# Side-chain replacements in a minibinder against a bacterial NO VEIN C-terminal domain-containing protein

The target was a bacterial Protein NO VEIN C-terminal domain-containing protein, possibly just one domain of it: MEFKATKHQVARSAMPDAEAFNRMYLVKNVSRLRATYQIRLLAFKAVDKGIQLVLRVPETCVFDDSLIDLMKKCGKSVARENY

The starting design was an 81-residue minibinder: DRELFEERLKGKSPKDQLRLELMFETMEAMEDKLARRGISLRESAEQAFYMIDVLGISISTVMDALDQIVKALSGDGDDDQ

The two are predicted to dock like this:
């Protein structure tokens, strides 16, 4: 079996946009954001590793109830940062 | 399904309870993807809890398996062969 690189190597899977200083950053330029599987997987990794997932979103972005509930459960492990 | 989930949380640390809750909710969020592979959410959850509670497999290992499923559904999984 030959290993080959694909156009999906940097994946639509749960990868943060950046990771530094015990934080993972996910930047979403959207007007609404829900708790997608990407966000849920990163939230798990944050809780598991004892680091923080920071959701960087526009100040006007509205979080759906699913994301609000997730953040409530995760406490300090998931945070919002406006830009 | 929630009753089974809550019973399996008994005796778990607060961190493990949160990790198990996140695991179950991630499975719920990918329910349509699982159904395309012929896998029910209930069956997946029961298998995951069996692996964790009976076989002693770590929650993190089960979540890695879920992440691999998401990657396979999102693109080519050439090294899965």
């Amino acid at each position: 079996m030959e290993f080959k690189a694909t156009k999906h190597q940097v994946a639509r899977s749960a990868m943060p946009d950046a990771e530094a200083f015990n934080r993972m950053y996910l930047v979403k330029n959207v007007s609404r954001l829900r708790a997608t599987y990407q966000i849920r997987l990163l939230a798990f990794k944050a809780v598991d590793k004892g680091i923080q997932l920071v959701l960087r979103v526009p100040e006007t972005c509205v979080f759906d109830d699913s994301l609000i509930d997730l953040m409530k459960k995760c406490g300090k492990s998931v945070a919002r940062e406006n830009y | 399904d929630r009753e089974l989930f809550e019973e399996r949380l008994k005796g778990k640390s607060p961190k493990d309870q949160l990790r198990l809750e996140l695991m179950f909710e991630t499975m719920e969020a990918m329910e349509d993807k699982l159904a395309r592979r012929g896998i029910s959410l209930r069956e997946s959850a029961e298998q995951a809890f069996y692996m964790i509670d009976v076989l002693g497999i770590s929650i993190s290992t089960v979540m890695d398996a879920l992440d691999q499923i998401v990657k396979a559904l999102s693109g080519d999984g050439d090294d899965d062969q």

The site was a mostly helical surface, where target Tyr37, Leu41, Phe44, Val47 and Cys74 offered nonpolar packing alongside the charged Arg40, Asp48 and Lys73. The binder met it with helices 2 and 4. All structures and outcomes here were computed, not measured. Each variant was built on the running best and compared with it, and every replacement was in the binder.

## Arginine in place of Lys15, isoleucine in place of Ser60

Introduced together, arginine in place of Lys15 and isoleucine in place of Ser60 were a predicted setback for binding. Lys15 on helix 2 had only grazed target Val47, and Ser60 on helix 4 had brushed target Phe44 and Asp48. The variant could not be placed reliably, and neither replacement could be blamed alone.

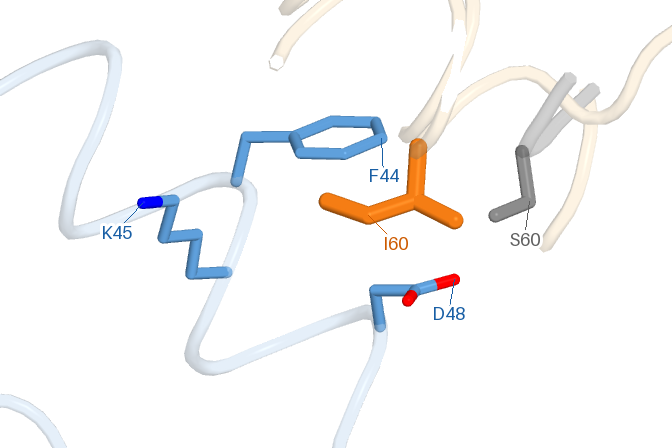
Isoleucine (orange) in place of binder Ser60 (gray), with target Phe44, Lys45 and Asp48 in blue. Each close-up shows one of several predicted models, with close polar atoms joined by dashes; the text counts only contacts that most of the models share.

## Valine in place of Leu22

Valine in place of Leu22 came out far behind the running best in the prediction. From helix 2, the leucine had rested against target Phe44, Val47 and Cys74, and without it no dependable binding mode emerged. Valine is also hydrophobic, but shorter and branched nearer the backbone, so it probably could not span that patch.

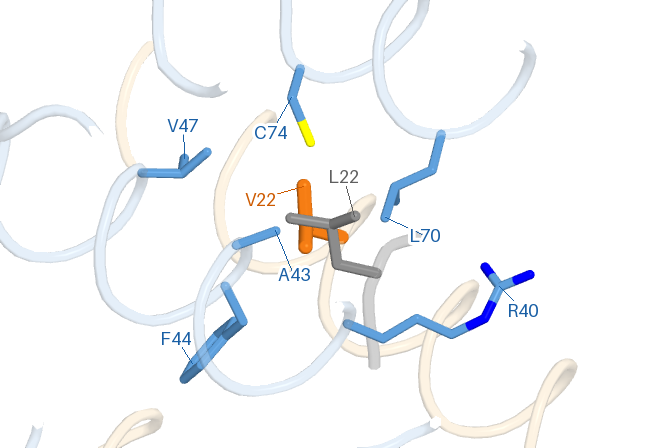
Valine in place of binder Leu22, near target Phe44, Val47 and Cys74.

## Glutamine in place of Leu22

Once glutamine was in place of Leu22, predicted affinity was much lower. The model gave no trustworthy complex. Glutamine has the reach that valine lacks, but its amide would presumably give up water and find few hydrogen-bond partners against target Phe44 and Val47.

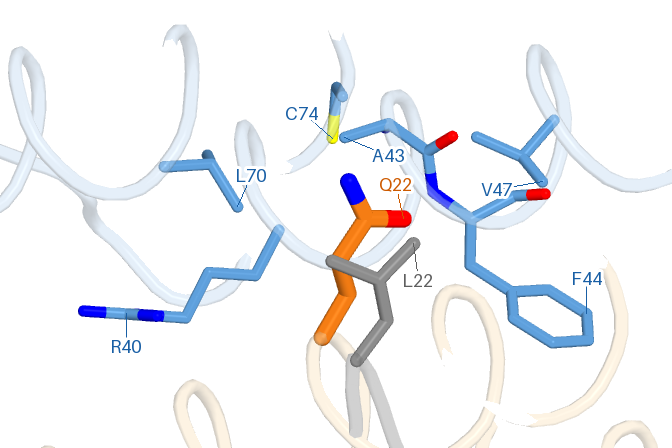
Glutamine in place of binder Leu22, overlaid on the earlier pose with target Phe44, Val47 and Cys74.

## Lysine in place of Leu22

With lysine in place of Leu22, contact with the target was expected to weaken sharply. The binder's position became uncertain. Despite its long hydrocarbon stem, lysine ends in a charge, which was likely costly to bury where leucine had sat.

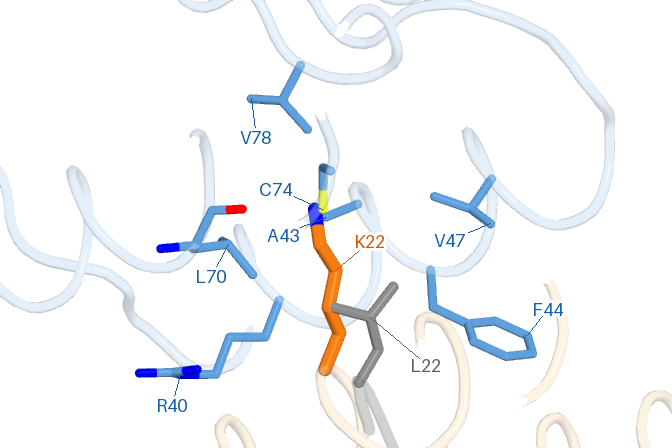
Lysine in place of binder Leu22, overlaid on the earlier pose with target Arg40, Phe44, Val47 and Cys74.

## Alanine in place of Leu18

Alanine in place of Leu18 was a large setback for modelled binding. One helical turn from binder Leu22, this leucine had leaned on target Val47 and Lys73. No convincing complex formed with alanine, whose lone methyl group probably left that surface uncovered.

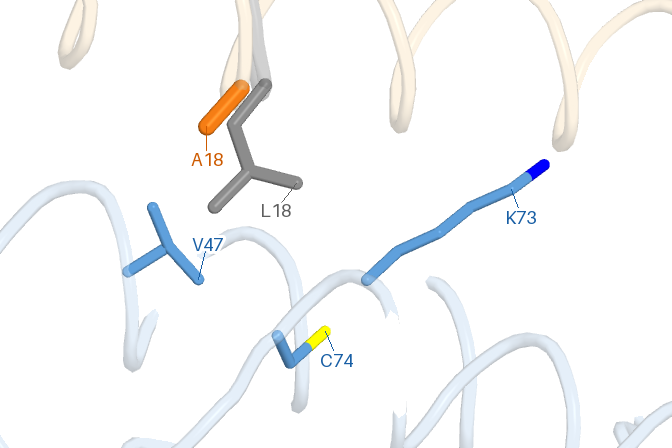
Alanine in place of binder Leu18, near target Val47, Lys73 and Cys74.

## Serine in place of Glu21

Serine in place of Glu21 was predicted to come out about level with the running best. The glutamate, on helix 2, had lain against target Lys73 and formed a salt bridge with it, whereas serine scarcely reached it and the binder shifted. That bridge apparently added little, as often happens when water competes for the charges. Serine was not kept.

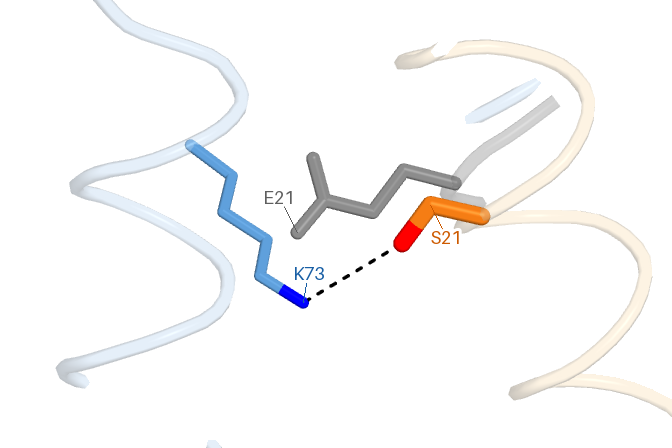
Serine in place of binder Glu21, with target Lys73.

## Asparagine in place of Glu25

With asparagine in place of Glu25, computed affinity was lower. This helix 2 glutamate had formed salt bridges with both target Arg40 and Lys73, and the variant had no well-defined placement. A shorter, neutral amide cannot make those bridges, which suggested that charge or reach mattered more here than at binder position 21.

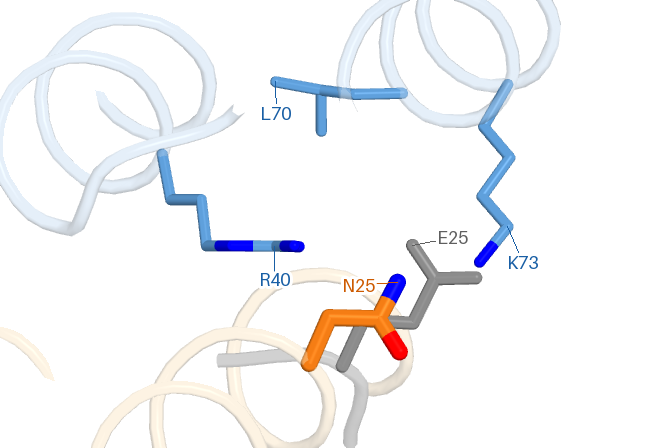
Asparagine in place of binder Glu25, near target Arg40, Leu70 and Lys73.

## Valine in place of Ile59

When valine was put in place of Ile59, predicted binding persisted essentially unchanged. Either side chain reached target Phe44 from helix 4. As the pose moved, binder Ser60 gained packing against target Phe44 while binder Thr26 lost it against target Leu41, perhaps an even trade. The starting design remained the running best.

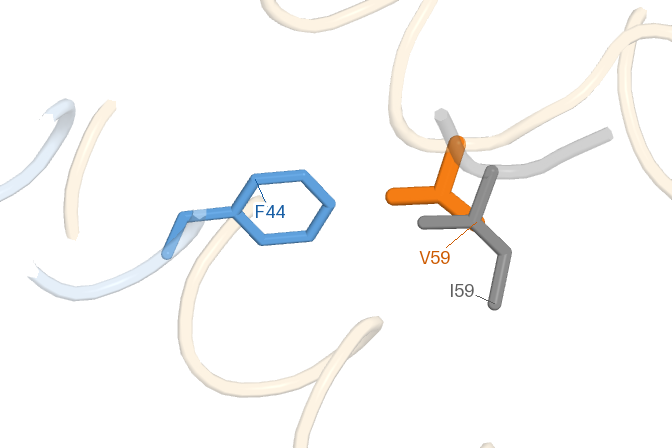
Valine in place of binder Ile59, with target Phe44.

## Histidine in place of Val70

Introduced into this binder, histidine in place of Val70 was a predicted improvement for binding. Both residues sat against target Tyr37 from helix 4, but histidine's flat ring may have suited an aromatic neighbor better. Binder Asp67 also gained a hydrogen bond to that tyrosine, binder Thr26 switched to it from target Leu41, and binder Arg19 added packing against target Asp48. His70 was carried forward.

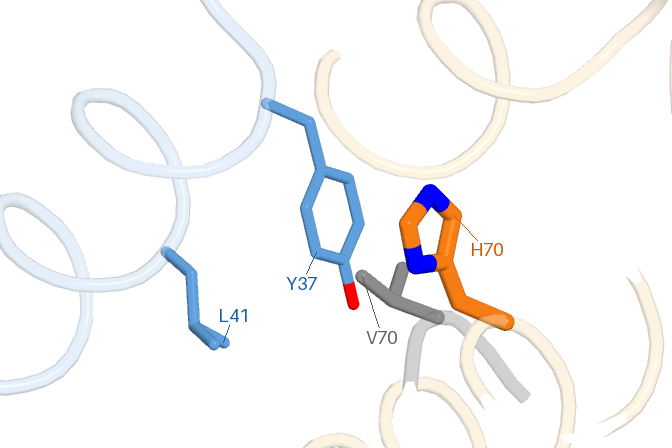
Histidine in place of binder Val70, near target Tyr37 and Leu41.

## Tyrosine in place of Lys15

Tyrosine in place of Lys15 came out ahead of the running best in the calculation. Lysine had only skimmed target Val47 and Asp48. In a shifted pose, tyrosine settled against the valine and hydrogen-bonded to the aspartate's backbone. A rigid ring tipped with a hydroxyl plausibly suited a spot offering both nonpolar surface and an accessible backbone. Tyr15 joined His70 in the running best.

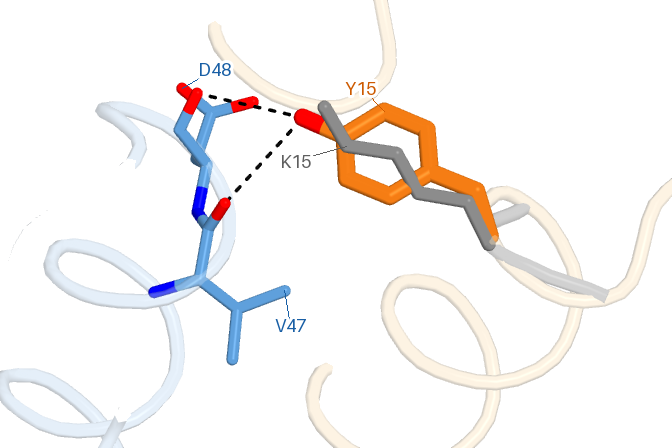
Tyrosine in place of binder Lys15, with target Val47 and Asp48 and the old binder overlaid on the new pose.

## Tyrosine in place of Leu18

Once tyrosine was in place of Leu18, expected affinity was far lower. Leucine's packing against target Val47 and Lys73 gave way to an unreliable pose. Since alanine had also fared badly, this position seemed to need a medium-sized aliphatic group, and the ring was probably too bulky.

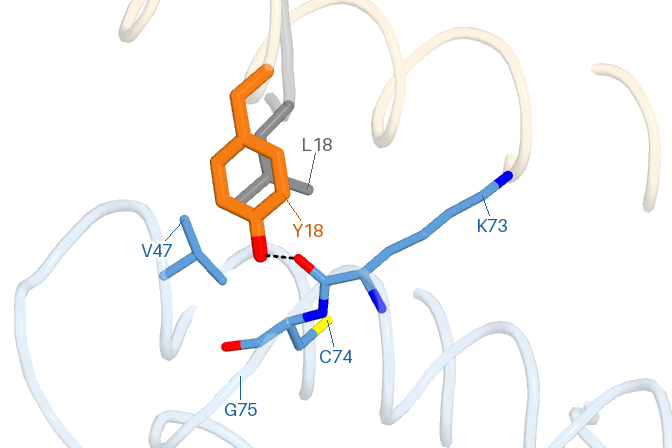
Tyrosine in place of binder Leu18, near target Val47, Lys73 and Cys74.

## Tryptophan in place of Arg19

With tryptophan in place of Arg19, contact with the target was predicted to weaken greatly. Arginine had done two jobs from helix 2, lying against target Phe44 and Asp48 while pairing with the aspartate's charge. The variant found no credible placement, possibly because the indole could neither form the salt bridge nor bend into the same space.

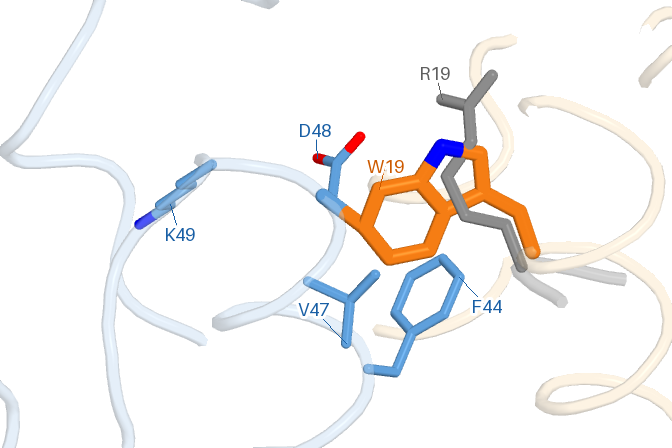
Tryptophan in place of binder Arg19, near target Phe44, Val47 and Asp48.

## Threonine in place of Glu21, valine in place of Leu66

Together, threonine in place of Glu21 and valine in place of Leu66 were a large improvement for predicted binding. By this stage Glu21 only grazed target Lys73, whereas threonine packed against it. On helix 4, Val66 stayed at the fringe of target Tyr37, as leucine had. The pose shifted, bringing binder Thr26 against target Arg40 and Leu41, while binder Glu25 lost its packing against that arginine.

The binder may simply have seated better, but neither replacement was tried alone, so the credit could not be divided. Both were carried forward.

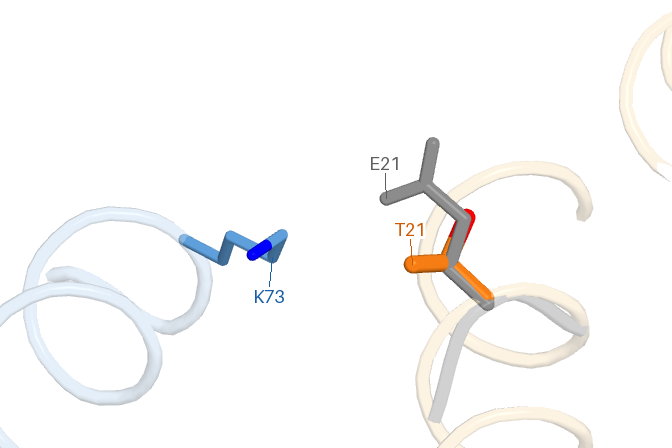
Threonine in place of binder Glu21, with target Lys73.

## Alanine in place of Glu3

Alanine in place of Glu3 was computed to be about level with the running best. Neither residue made lasting contact with the target from this helix 1 position, which likely explained the indifference. Glu3 stayed.

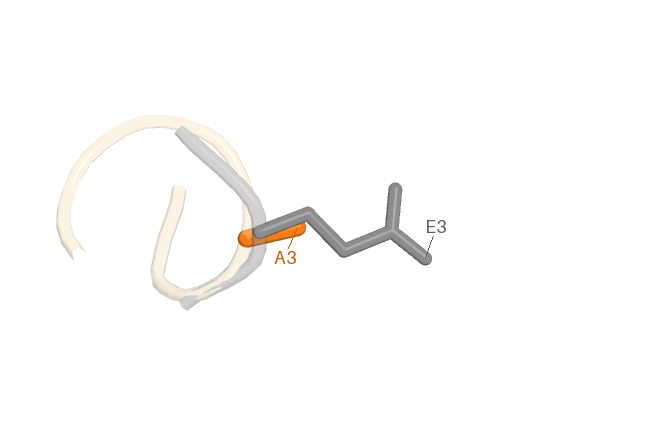
Alanine in place of binder Glu3, with no target residue near enough to draw.

## Valine in place of Tyr15, histidine in place of Ser60

With valine in place of Tyr15 and histidine in place of Ser60, modelled affinity was lower. In the running best, Tyr15 had covered target Val47 and hydrogen-bonded to the backbone of target Val47 and Asp48, and Ser60 had also hydrogen-bonded to that aspartate.

In the shifted pose, valine made no consistent contact, histidine hardly met target Asp48, and binder Arg19 lost its packing there. The loss of this network probably caused the drop, though each replacement's share was unresolved.

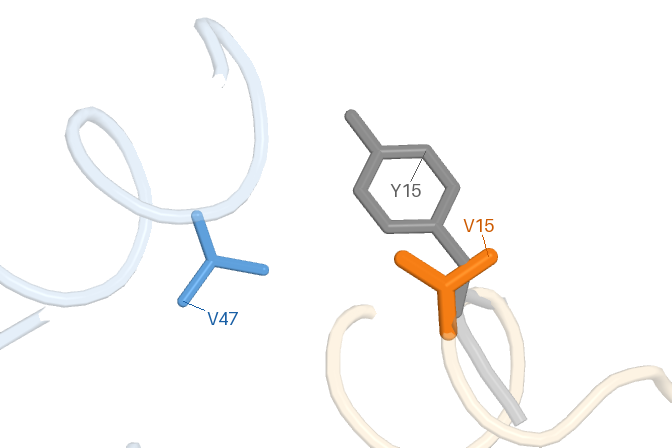
Valine in place of binder Tyr15, with target Val47 and the old binder overlaid on the new pose.

## Arginine in place of Leu22

When arginine was put in place of Leu22, binding was expected to weaken severely. No reliable arrangement replaced leucine's fit against target Phe44, Val47 and Cys74. As with lysine, a long, charged side chain appeared ill-suited to this nonpolar patch, even with the gains made elsewhere.

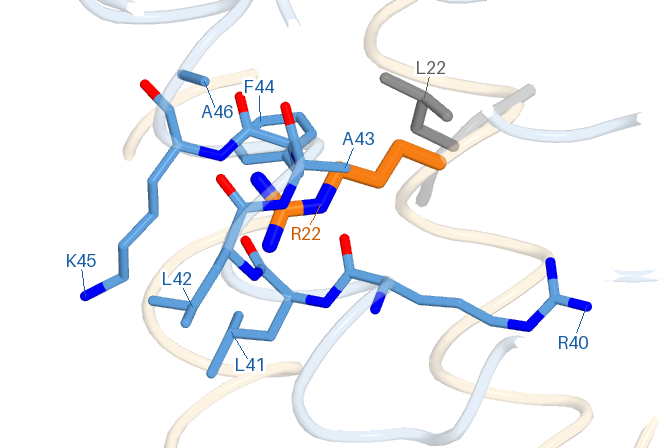
Arginine in place of binder Leu22, overlaid on the earlier pose with target Arg40, Ala43 and Phe44.

## Isoleucine in place of Val66

Isoleucine in place of Val66 was a roughly neutral change for predicted binding. Both side chains only brushed target Tyr37, so the extra carbon seemingly found nothing useful to cover. Val66 stayed.

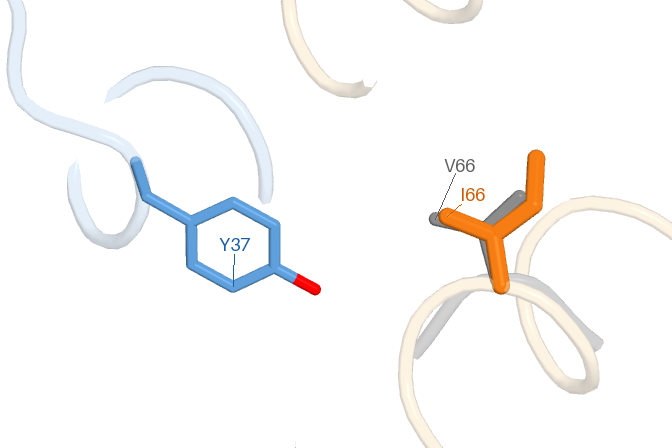
Isoleucine in place of binder Val66, with target Tyr37.

## The overall best design

The best design carried Tyr15, Thr21, Val66 and His70, and it ranked far above the start with a confidently predicted interface: DRELFEERLKGKSPYDQLRLTLMFETMEAMEDKLARRGISLRESAEQAFYMIDVLGISISTVMDAVDQIHKALSGDGDDDQ

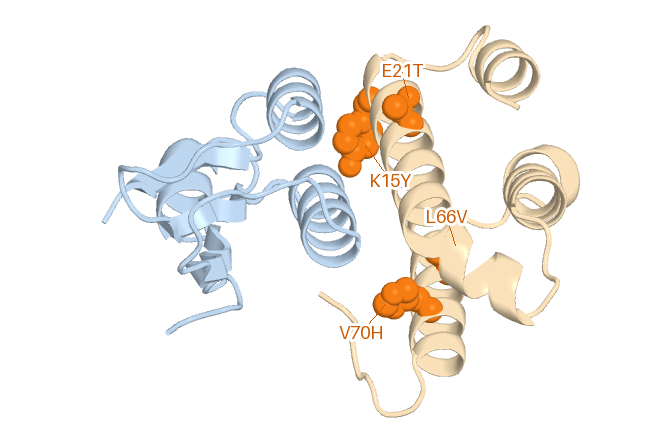
The final complex, with the target in pale blue, the binder in pale orange and side chains that differ from the start as orange spheres.

## What this target wanted from a binder

The predictions favored leucines at binder positions 18 and 22, together covering target Phe44, Val47, Lys73 and Cys74. Beside them they favored complementary charges, with binder Arg19 paired to target Asp48 and binder Glu25 to target Arg40 and Lys73.

Rings were favored at the ends of the site, with binder Tyr15 at target Val47 and Asp48, and binder His70 on target Tyr37. Binder Thr26, Ala29, Met30 and Asp67 also gathered around that target tyrosine, while binder Ile59 and Met63 covered target Phe44. Binder Thr21 and Val66 were favored as a pair, and positions 3, 59 and 66 tolerated the single replacements tried.

The changes to avoid, by these predictions, were a shorter, polar or charged residue at binder position 22, a tiny or bulky one at 18, and replacements that gave up the salt bridges at 19 or 25.